The surface covered by the binder was a stretch of helix and its neighbouring loops on a GIY-YIG nuclease family protein from Paenibacillus. It mixed charged and polar side chains with a phenylalanine and two methionines. The binder was a nanobody of 123 residues, numbered here sequentially along its chain rather than by an antibody convention. Every structure, and every gain, loss or lack of change in binding, was estimated by computation and not measured.

Target sequence: MTEKQTRKQLAKQIGQTLRPMGVYQIQNKENGKILLGSSMYLDTIWNRHTFQLKMGSHMNKALQQDWNQYGEEAFTFEVIEQLKPSVETYSTEEELKEYESEIKVLEELWAEKLQPYGDQGYLKAPRVKG

Starting nanobody: QVQLQESGGGLVQAGGSLRLSCTTSGLTSSIFRMSWFRQAPGEEREFVGAIELSDGTTDYADSVKGRFTISRDNAKNTFYLQMNSLKTEDTAVYYCAAESWSPDDPSVVKVYWGQGTQVTVSS

Predicted complex (target, then binder):
């Protein structure tokens, strides 16, 4: 109810400016492990991660554990790929969801390249089924 | 600006239950995560649990998993912490926190805290 209505109201009000969106990594320099992610808001996602890590509330427990052990200065943030739309604004919630789907696909492609699992990272490996 | 107010703390026997409330007011539309923390005397503030507002996903500290549940009443702008099977180790001041996008600078996350409510579990 309210979340959908709020998003539609915001999209209608000002012809919203698209924010930097794409794929990023957080790397632990001490052990080389990475967390790979995607965000519609590349300019804010690091602050969200660092707040949650500083408060002990991060949902990725392996990352939280290493943050507690190695400290903040062991970690770096890097944008790996930015999705650059041909337009500067959006007008509908459906446009935003399409961009979210696109950056999720980009994240999956980068996960195949970087293998951010096990000794290499903080993501849970996808299941391998025969 | 977001205001948070906790309530529902008190004295309870071990094995008992208690429900804490966190009522939100003000500019609440940019809140994206609600959390509960606790702090026992002489200890650091400890994460208890959180709920993501976009999809309702919850997470809990291992020490409370299976005993504590976070829920939401959309109509009242109120978040709850249901605490069951309480142990003396759960004695602490409990705080709710709201993570919100800053209206002035969307690259900044703001966090709003309640004043805390005391929970004392007696044996």
């Amino acid at each position: 109810m309210t979340e959908k209505q709020t998003r539609k109201q915001l999209a209608k009000q000002i012809g919203q400016t698209l924010r930097p969106m794409g794929v990023y990594q957080i790397q632990n320099k001490e052990n080389g492990k990475i967390l790979l992610g995607s965000s519609m808001y590349l300019d804010t996602i690091w602050n969200r991660h660092t707040f949650q890590l500083k408060m002990g509330s991060h949902m990725n427990k392996a990352l939280q554990q290493d943050w507690n052990q190695y400290g903040e200065e062991a970690f770096t943030f890097e944008v790996i790929e930015q999705l650059k739309p041909s337009v500067e604004t959006y007008s509908t919630e459906e446009e935003l969801k399409e961009y979210e789907s696109e950056i999720k696909v980009l994240e999956e492609l980068w996960a195949e390249k970087l293998q951010p699992y096990g000794d290499q990272g903080y993501l849970k490996a996808p299941r391998v089924k025969g | 600006q977001v205001q948070l107010q906790e309530s529902g703390g008190g004295l309870v026997q071990a094995g008992g239950s208690l429900r804490l409330s966190c009522t939100t007011s003000g500019l609440t539309s940019s809140i994206f995560r609600m959390s509960w923390f606790r702090q026992a005397p002489g200890e650091e503030r400890e994460f208890v649990g959180a709920i993501e507002l976009s999809d309702g996903t919850t997470d809990y500290a291992d020490s409370v998993k299976g005993r504590f549940t976070i829920s939401r009443d959309n109509a009242k702008n109120t978040f709850y912490l249901q605490m069951n099977s309480l142990k003396t180790e759960d004695t602490a001041v409990y705080y709710c926190a709201a993570e919100s996008w800053s209206p002035d600078d969307p690259s900044v996350v703001k966090v709003y805290w309640g004043q805390g409510t005391q929970v004392t579990v007696s044996s």

Each round made substitutions in the incumbent, the best design up to that point. The first incumbent was the starting nanobody, which could not be placed on the target with confidence.

The first round combined E52K in the nanobody's CDR2 with E99K in CDR3, and predicted binding was weaker. Both substitutions turned a negative side chain into a positive one. Neither the old nor the new design had a dependable pose, so the loss could not be traced to a contact or assigned to either position. The starting design was kept.

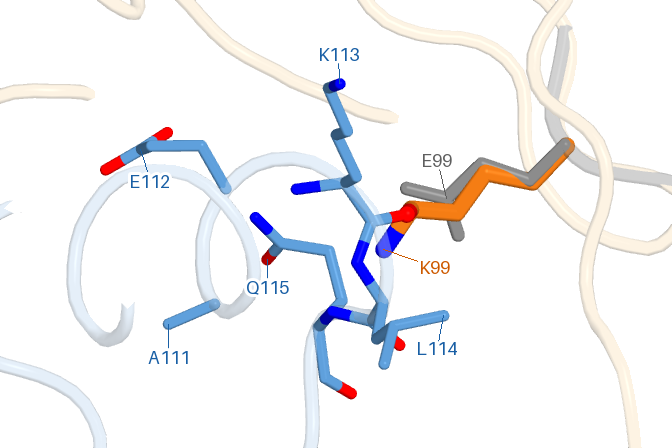
E99K near target Ala111, Glu112, Lys113, Leu114 and Gln115, with the old binder laid onto the new pose, the old side chain in gray, the new one in orange and target residues in blue. In every panel, a dashed line is a polar contact in that particular model; the text counts only contacts that most of the models share.

The next round tried E52L alone, which was predicted to weaken binding. Leucine replaced the carboxylate with a branched hydrocarbon, a change that tends to help only where a nonpolar surface is available to bury it. The placement remained uncertain and showed no reliable partner of that kind.

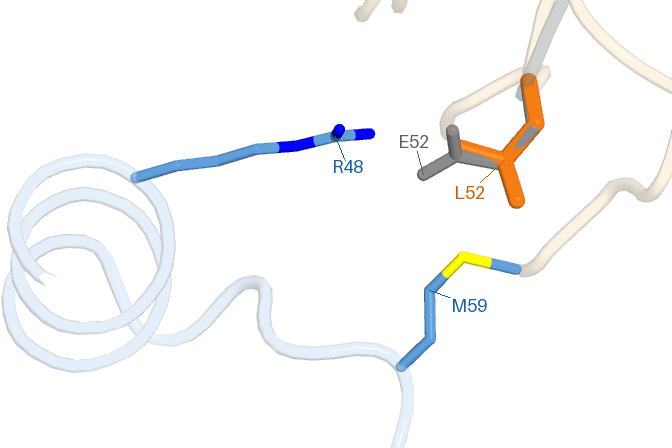
E52L with target Arg48 and Met59, the old binder laid onto the new pose.

With E52R, predicted binding was again weaker. Arginine offered a long reach and several hydrogen bond donors, yet the nanobody still found no settled position. Neither a hydrophobic nor a positive replacement had improved on its Glu52, and the native residue stayed.

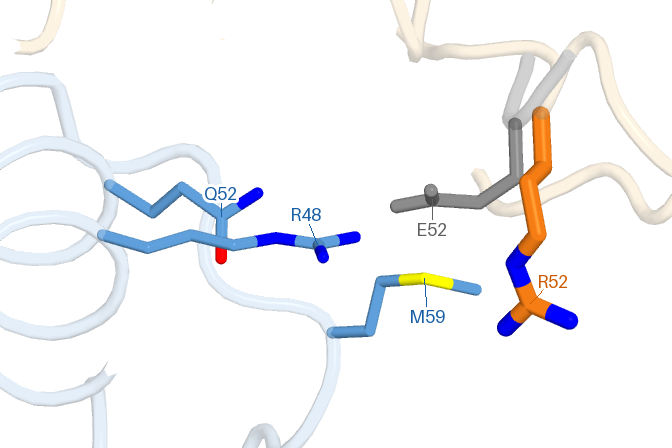
E52R with target Arg48, Gln52 and Met59.

R33F in CDR1, paired with V111I in CDR3, was predicted to weaken binding. The first substitution exchanged a charged hydrogen bond donor for an aromatic ring, and the second enlarged a nonpolar side chain by one carbon. Without a trustworthy pose on either side of the comparison, their effects could not be separated, and the pair was dropped.

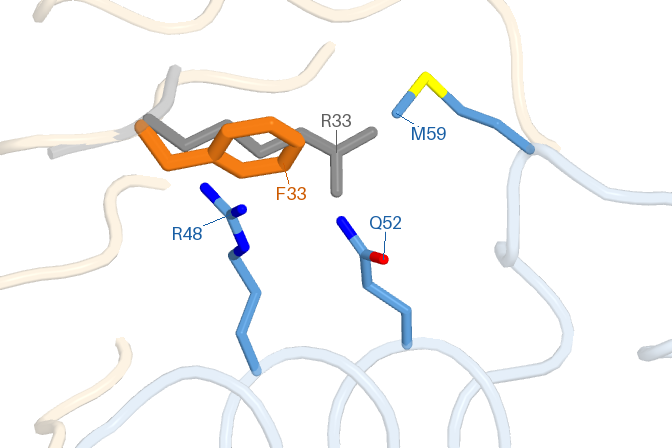
R33F with target Arg48, Gln52 and Met59, the old binder laid onto the new pose.

The following round made E99W and W101L, both in CDR3, and gave weaker predicted binding. Together they removed a negative charge and left large hydrophobic side chains at both positions. The greasier loop did not produce a well-defined complex, and the starting design remained the incumbent.

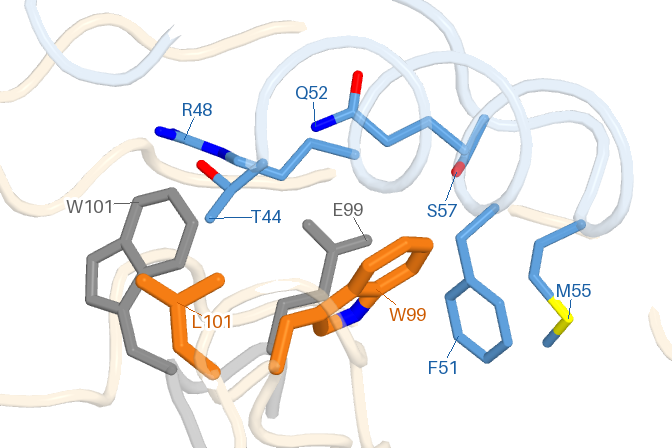
E99W and W101L with target Thr44, Arg48, Phe51, Gln52, Met55 and Ser57.

W101E was then tested by itself, and predicted binding became much stronger. The design with tryptophan had no reliable placement, whereas the new one adopted a pose in which Glu101 formed a salt bridge with Arg19, a loop residue of the target. A carboxylate complements arginine in both charge and hydrogen bonding, and this pairing plausibly helped to fix the orientation of CDR3. Because it was the only substitution, the gain belonged to position 101. This design became the incumbent.

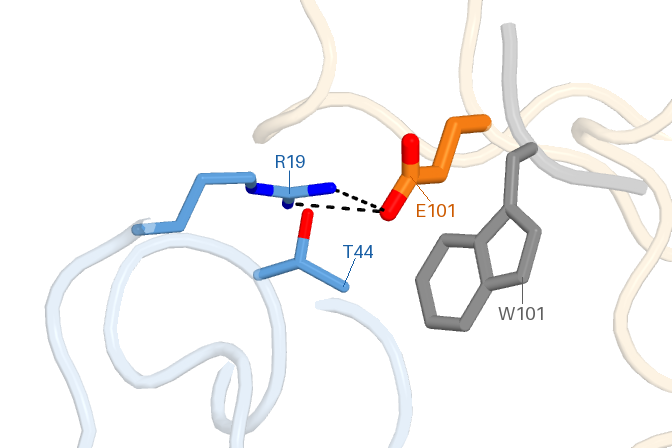
W101E with target Arg19 and Thr44.

D104F, further along CDR3, was predicted to weaken binding. Neither the aspartate nor the phenylalanine made a lasting contact with the target. Nearby, the nanobody's Pro106 gave up its backbone hydrogen bond to target Thr44 and instead rested against Asp43 and Thr44. The substitution may therefore have acted indirectly, through the shape of the loop. Asp104 was retained.

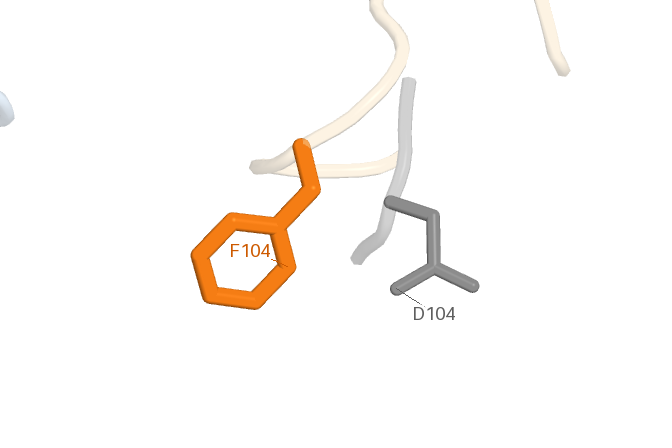
D104F, with no target residue close enough to be drawn.

Predicted binding was also weaker after S102R. Position 102 of the nanobody had no consistent target partner before or after, but the adjacent Glu101 lost its salt bridge with target Arg19. An arginine placed so close could have competed for the carboxylate or been repelled by the target's own positive charge, although neither mechanism was demonstrated. The incumbent stood.

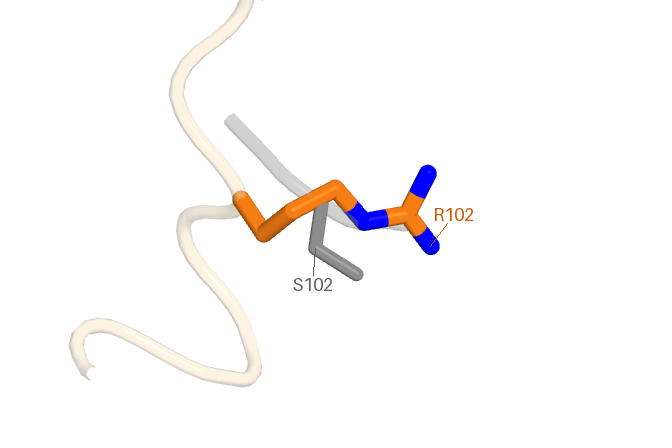
S102R, with no target residue near enough to be shown.

The next round joined M34I in CDR1 to E101W, and predicted binding was far weaker. The nanobody's Met34 had made no steady contact with the target, while Glu101 had supplied the salt bridge to Arg19. With tryptophan restored, the design once more lacked a confident pose. The earlier single substitution at position 101 made this reversal the likely cause, though a contribution from M34I could not be excluded. Both were discarded.

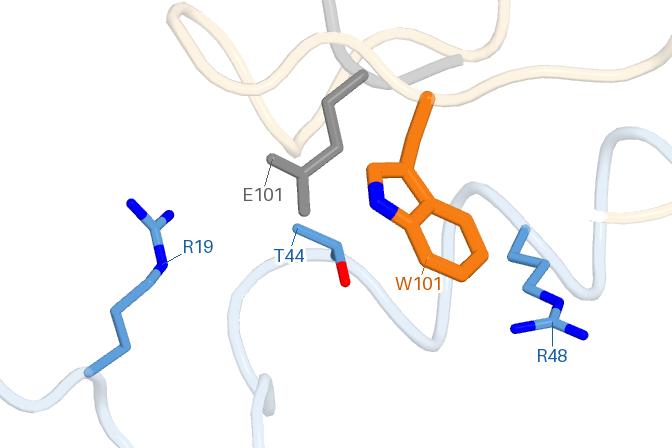
E101W with target Arg19, Thr44 and Arg48.

I31D in CDR1 together with D104F was predicted to weaken binding. Position 31 made no persistent target contact as either residue. This time Phe104 did reach the target, lying against Arg7 and Ala11, but the nanobody's framework residue Phe37 lost its packing against target Ser57. New contacts at one place thus came with a loss at another, and their appearance alone did not make a better design. The incumbent was unchanged.

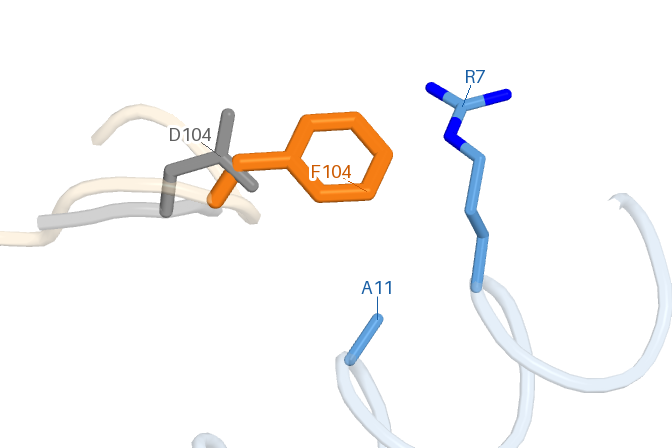
D104F with target Arg7 and Ala11, the old binder laid onto the new pose.

P106D left predicted binding essentially unchanged. The CDR3 proline had made a backbone hydrogen bond to target Thr44, whereas the aspartate only grazed Asn47, and the salt bridge from the nanobody's Glu101 to target Arg19 disappeared as well. The contacts did not explain why these losses cost so little. They did caution against treating that one salt bridge as the whole value of Glu101. With no advantage gained, Pro106 stayed.

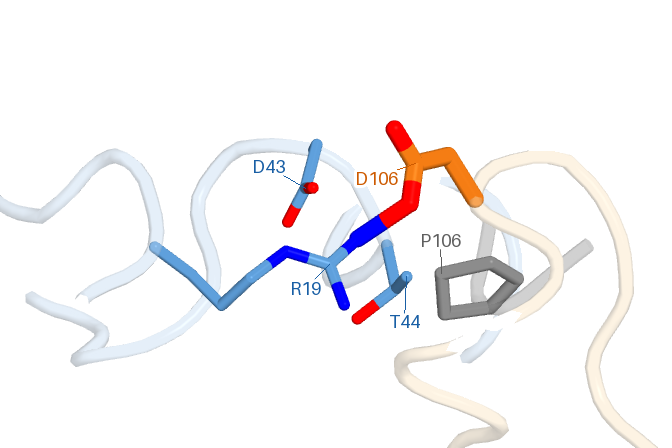
P106D with target Arg19, Asp43 and Thr44.

E99Q was predicted to weaken binding sharply. In the incumbent, Glu99 of CDR3 packed against Phe51 and hydrogen bonded to Gln52, both on the target helix. Glutamine has almost the same size and can also form hydrogen bonds, yet the design could no longer be positioned with confidence. This suggested that the carboxylate itself mattered, perhaps as a stronger hydrogen bond acceptor or as a negative charge near a surface bearing arginines. Glu99 was kept.

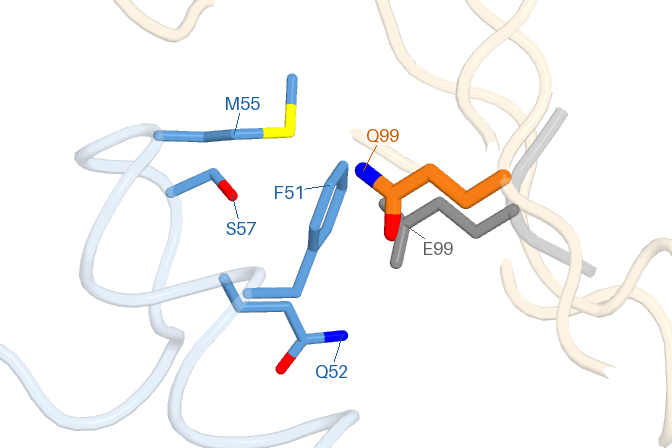
E99Q with target Phe51, Gln52, Met55 and Ser57.

S107T and V111I were introduced together in CDR3, and predicted binding was much stronger. The nanobody's Ser107 had made a backbone hydrogen bond to target Asn47. Thr107 preserved it, added another to Thr44 and packed against Asp43. At position 111, isoleucine lay against target Phe51 just as valine had. Elsewhere, the nanobody's Arg33 gained packing against target Ser57.

Each substitution added only one carbon. Threonine's branched side chain may have steadied the backbone in a shape suited to hydrogen bonding, while isoleucine may have fitted the aromatic ring more fully. The visible changes were greater at position 107, but neither substitution was tested alone, so the credit belonged to the pair. Both were carried forward with W101E in the new incumbent.

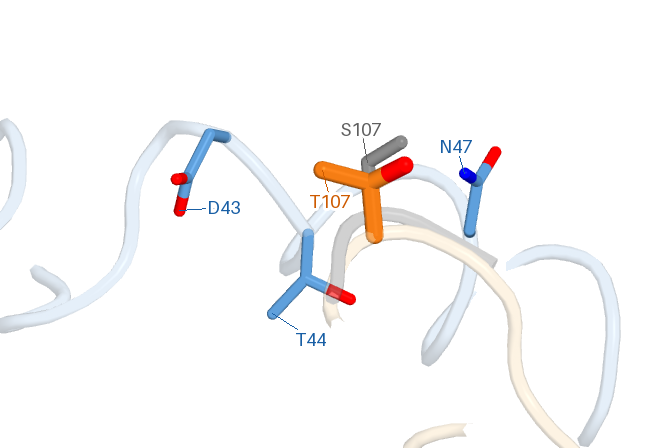
S107T with target Asp43, Thr44 and Asn47.

With E99A, predicted binding was far weaker. Alanine removed both the carboxylate that had bonded to target Gln52 and most of the side chain that had lain against Phe51, and no dependable pose remained. Glutamine had kept the length and alanine had not, but both were uncharged and both fared badly. That pattern, consistent with the early paired substitutions to lysine and tryptophan, supported a need for the acidic group. The incumbent was retained.

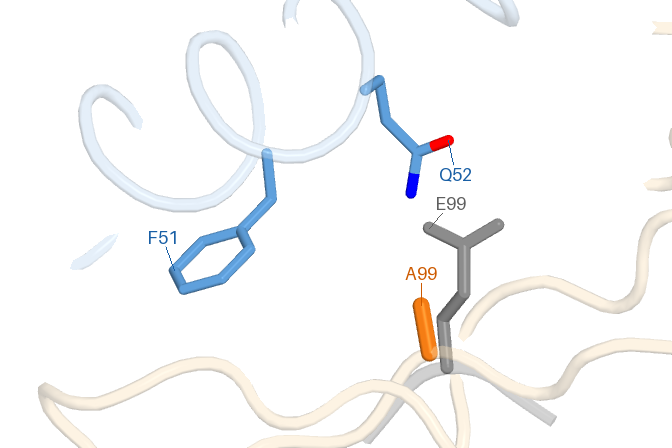
E99A with target Phe51 and Gln52.

D104F, applied to this newer incumbent, was predicted to weaken binding greatly. Neither side chain engaged the target steadily, and no change in contacts accounted for the drop. Every design carrying Phe104 had now fallen behind its incumbent. Aspartate often supports turns and is comfortable in solvent, so a role in maintaining the loop was a reasonable inference. The substitution was rejected.

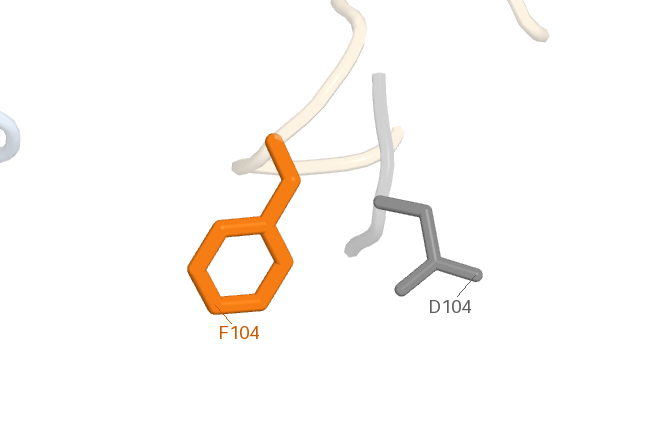
D104F with the old binder laid onto the new pose and no target residue within drawing range.

Predicted binding fell steeply with T107D. The nanobody's Thr107 had packed against target Asp43 and made backbone hydrogen bonds to Thr44 and Asn47, but aspartate kept only a glancing contact with Asn47. Pro106 also lost its backbone bond to Thr44, and a new hydrogen bond from Glu101 to that target residue did not compensate. Serine and threonine were both neutral, whereas a carboxylate here may have been repelled by Asp43, loosening this segment of the loop. Thr107 stayed.

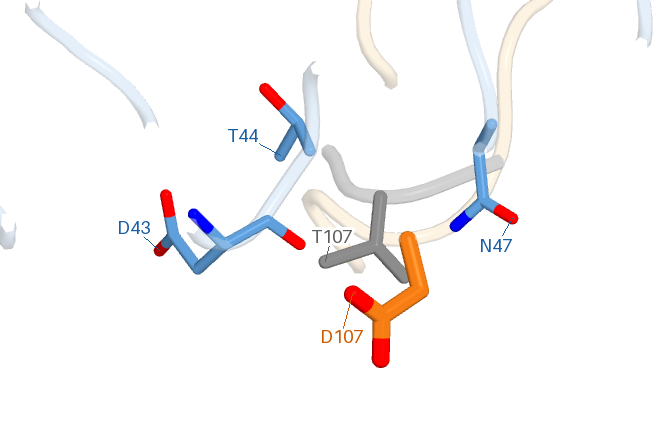
T107D with target Asp43, Thr44 and Asn47.

D105T gave much weaker predicted binding. Position 105 of CDR3 had no stable target contact in either form, yet the effects spread across the interface. The nanobody's Arg33 lost its packing against target Ser57, Glu99 its hydrogen bond to Gln52, and Glu101 its salt bridge with Arg19. In exchange, Glu101 hydrogen bonded to target Thr44 and Thr107 packed against it. Asp105 therefore appeared to help organize the loop that presented the contact residues, and it was retained.

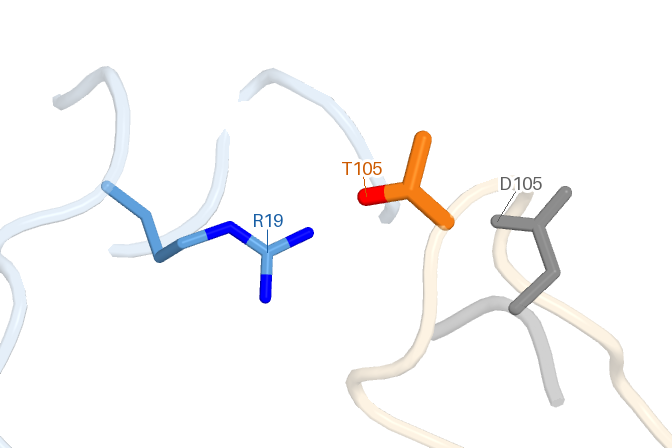
D105T with target Arg19.

The best design overall carried W101E, S107T and V111I. Its predicted binding was much stronger than that of the starting nanobody, although confidence in the modelled interface was only moderate.

Final nanobody: QVQLQESGGGLVQAGGSLRLSCTTSGLTSSIFRMSWFRQAPGEEREFVGAIELSDGTTDYADSVKGRFTISRDNAKNTFYLQMNSLKTEDTAVYYCAAESESPDDPTVVKIYWGQGTQVTVSS

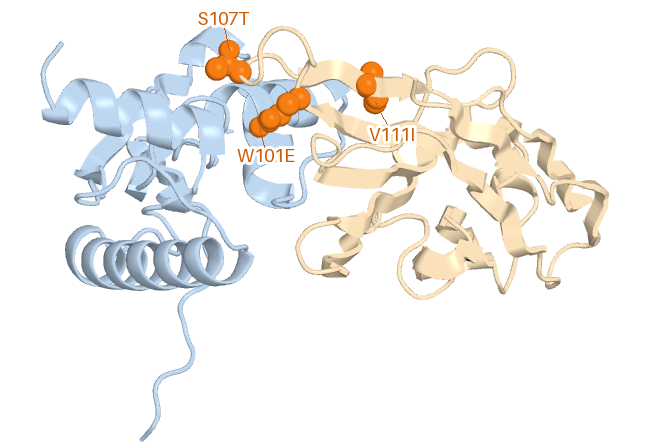
The whole final complex, with the target in pale blue, the binder in pale orange and the side chains that differ from the start as orange spheres.

Taken together, the predictions favored an interface built mainly on CDR3, with acidic residues at two positions. Glutamate at 101 formed salt bridges with target Arg19 and Arg48 in the final model, and glutamate at 99 lay against Phe51 while bonding to Gln52. Small, neutral threonine suited position 107, where the backbone met target Thr44 and Asn47, and the more tolerant position 106 added a backbone bond to Thr44. Aliphatic side chains covered the helix, with Val109 against target Asn47, Arg48 and Phe51, and Ile111 against Phe51.

The rest of the modelled interface was less well tested. In the nanobody's CDR1, Phe32 rested on target Arg48 and Arg33 hydrogen bonded to Gln52 and the backbone of Ser57. In CDR2, Asp59 packed against target Met59 and paired with Lys61. The framework supplied aromatic side chains, with Phe37 and Trp113 on target Met55 and Phe47 on Ser57.

The predictions argued against removing the carboxylate at nanobody position 99, returning tryptophan to 101, or placing arginine at 102 or aspartate at 107. They also favored keeping the aspartates at 104 and 105, which had no steady target partner but were costly to replace. What they favored overall was acidic side chains toward the target's arginines and Gln52, close nonpolar packing around Phe51 and Met55, and a CDR3 loop kept in the shape that presented them.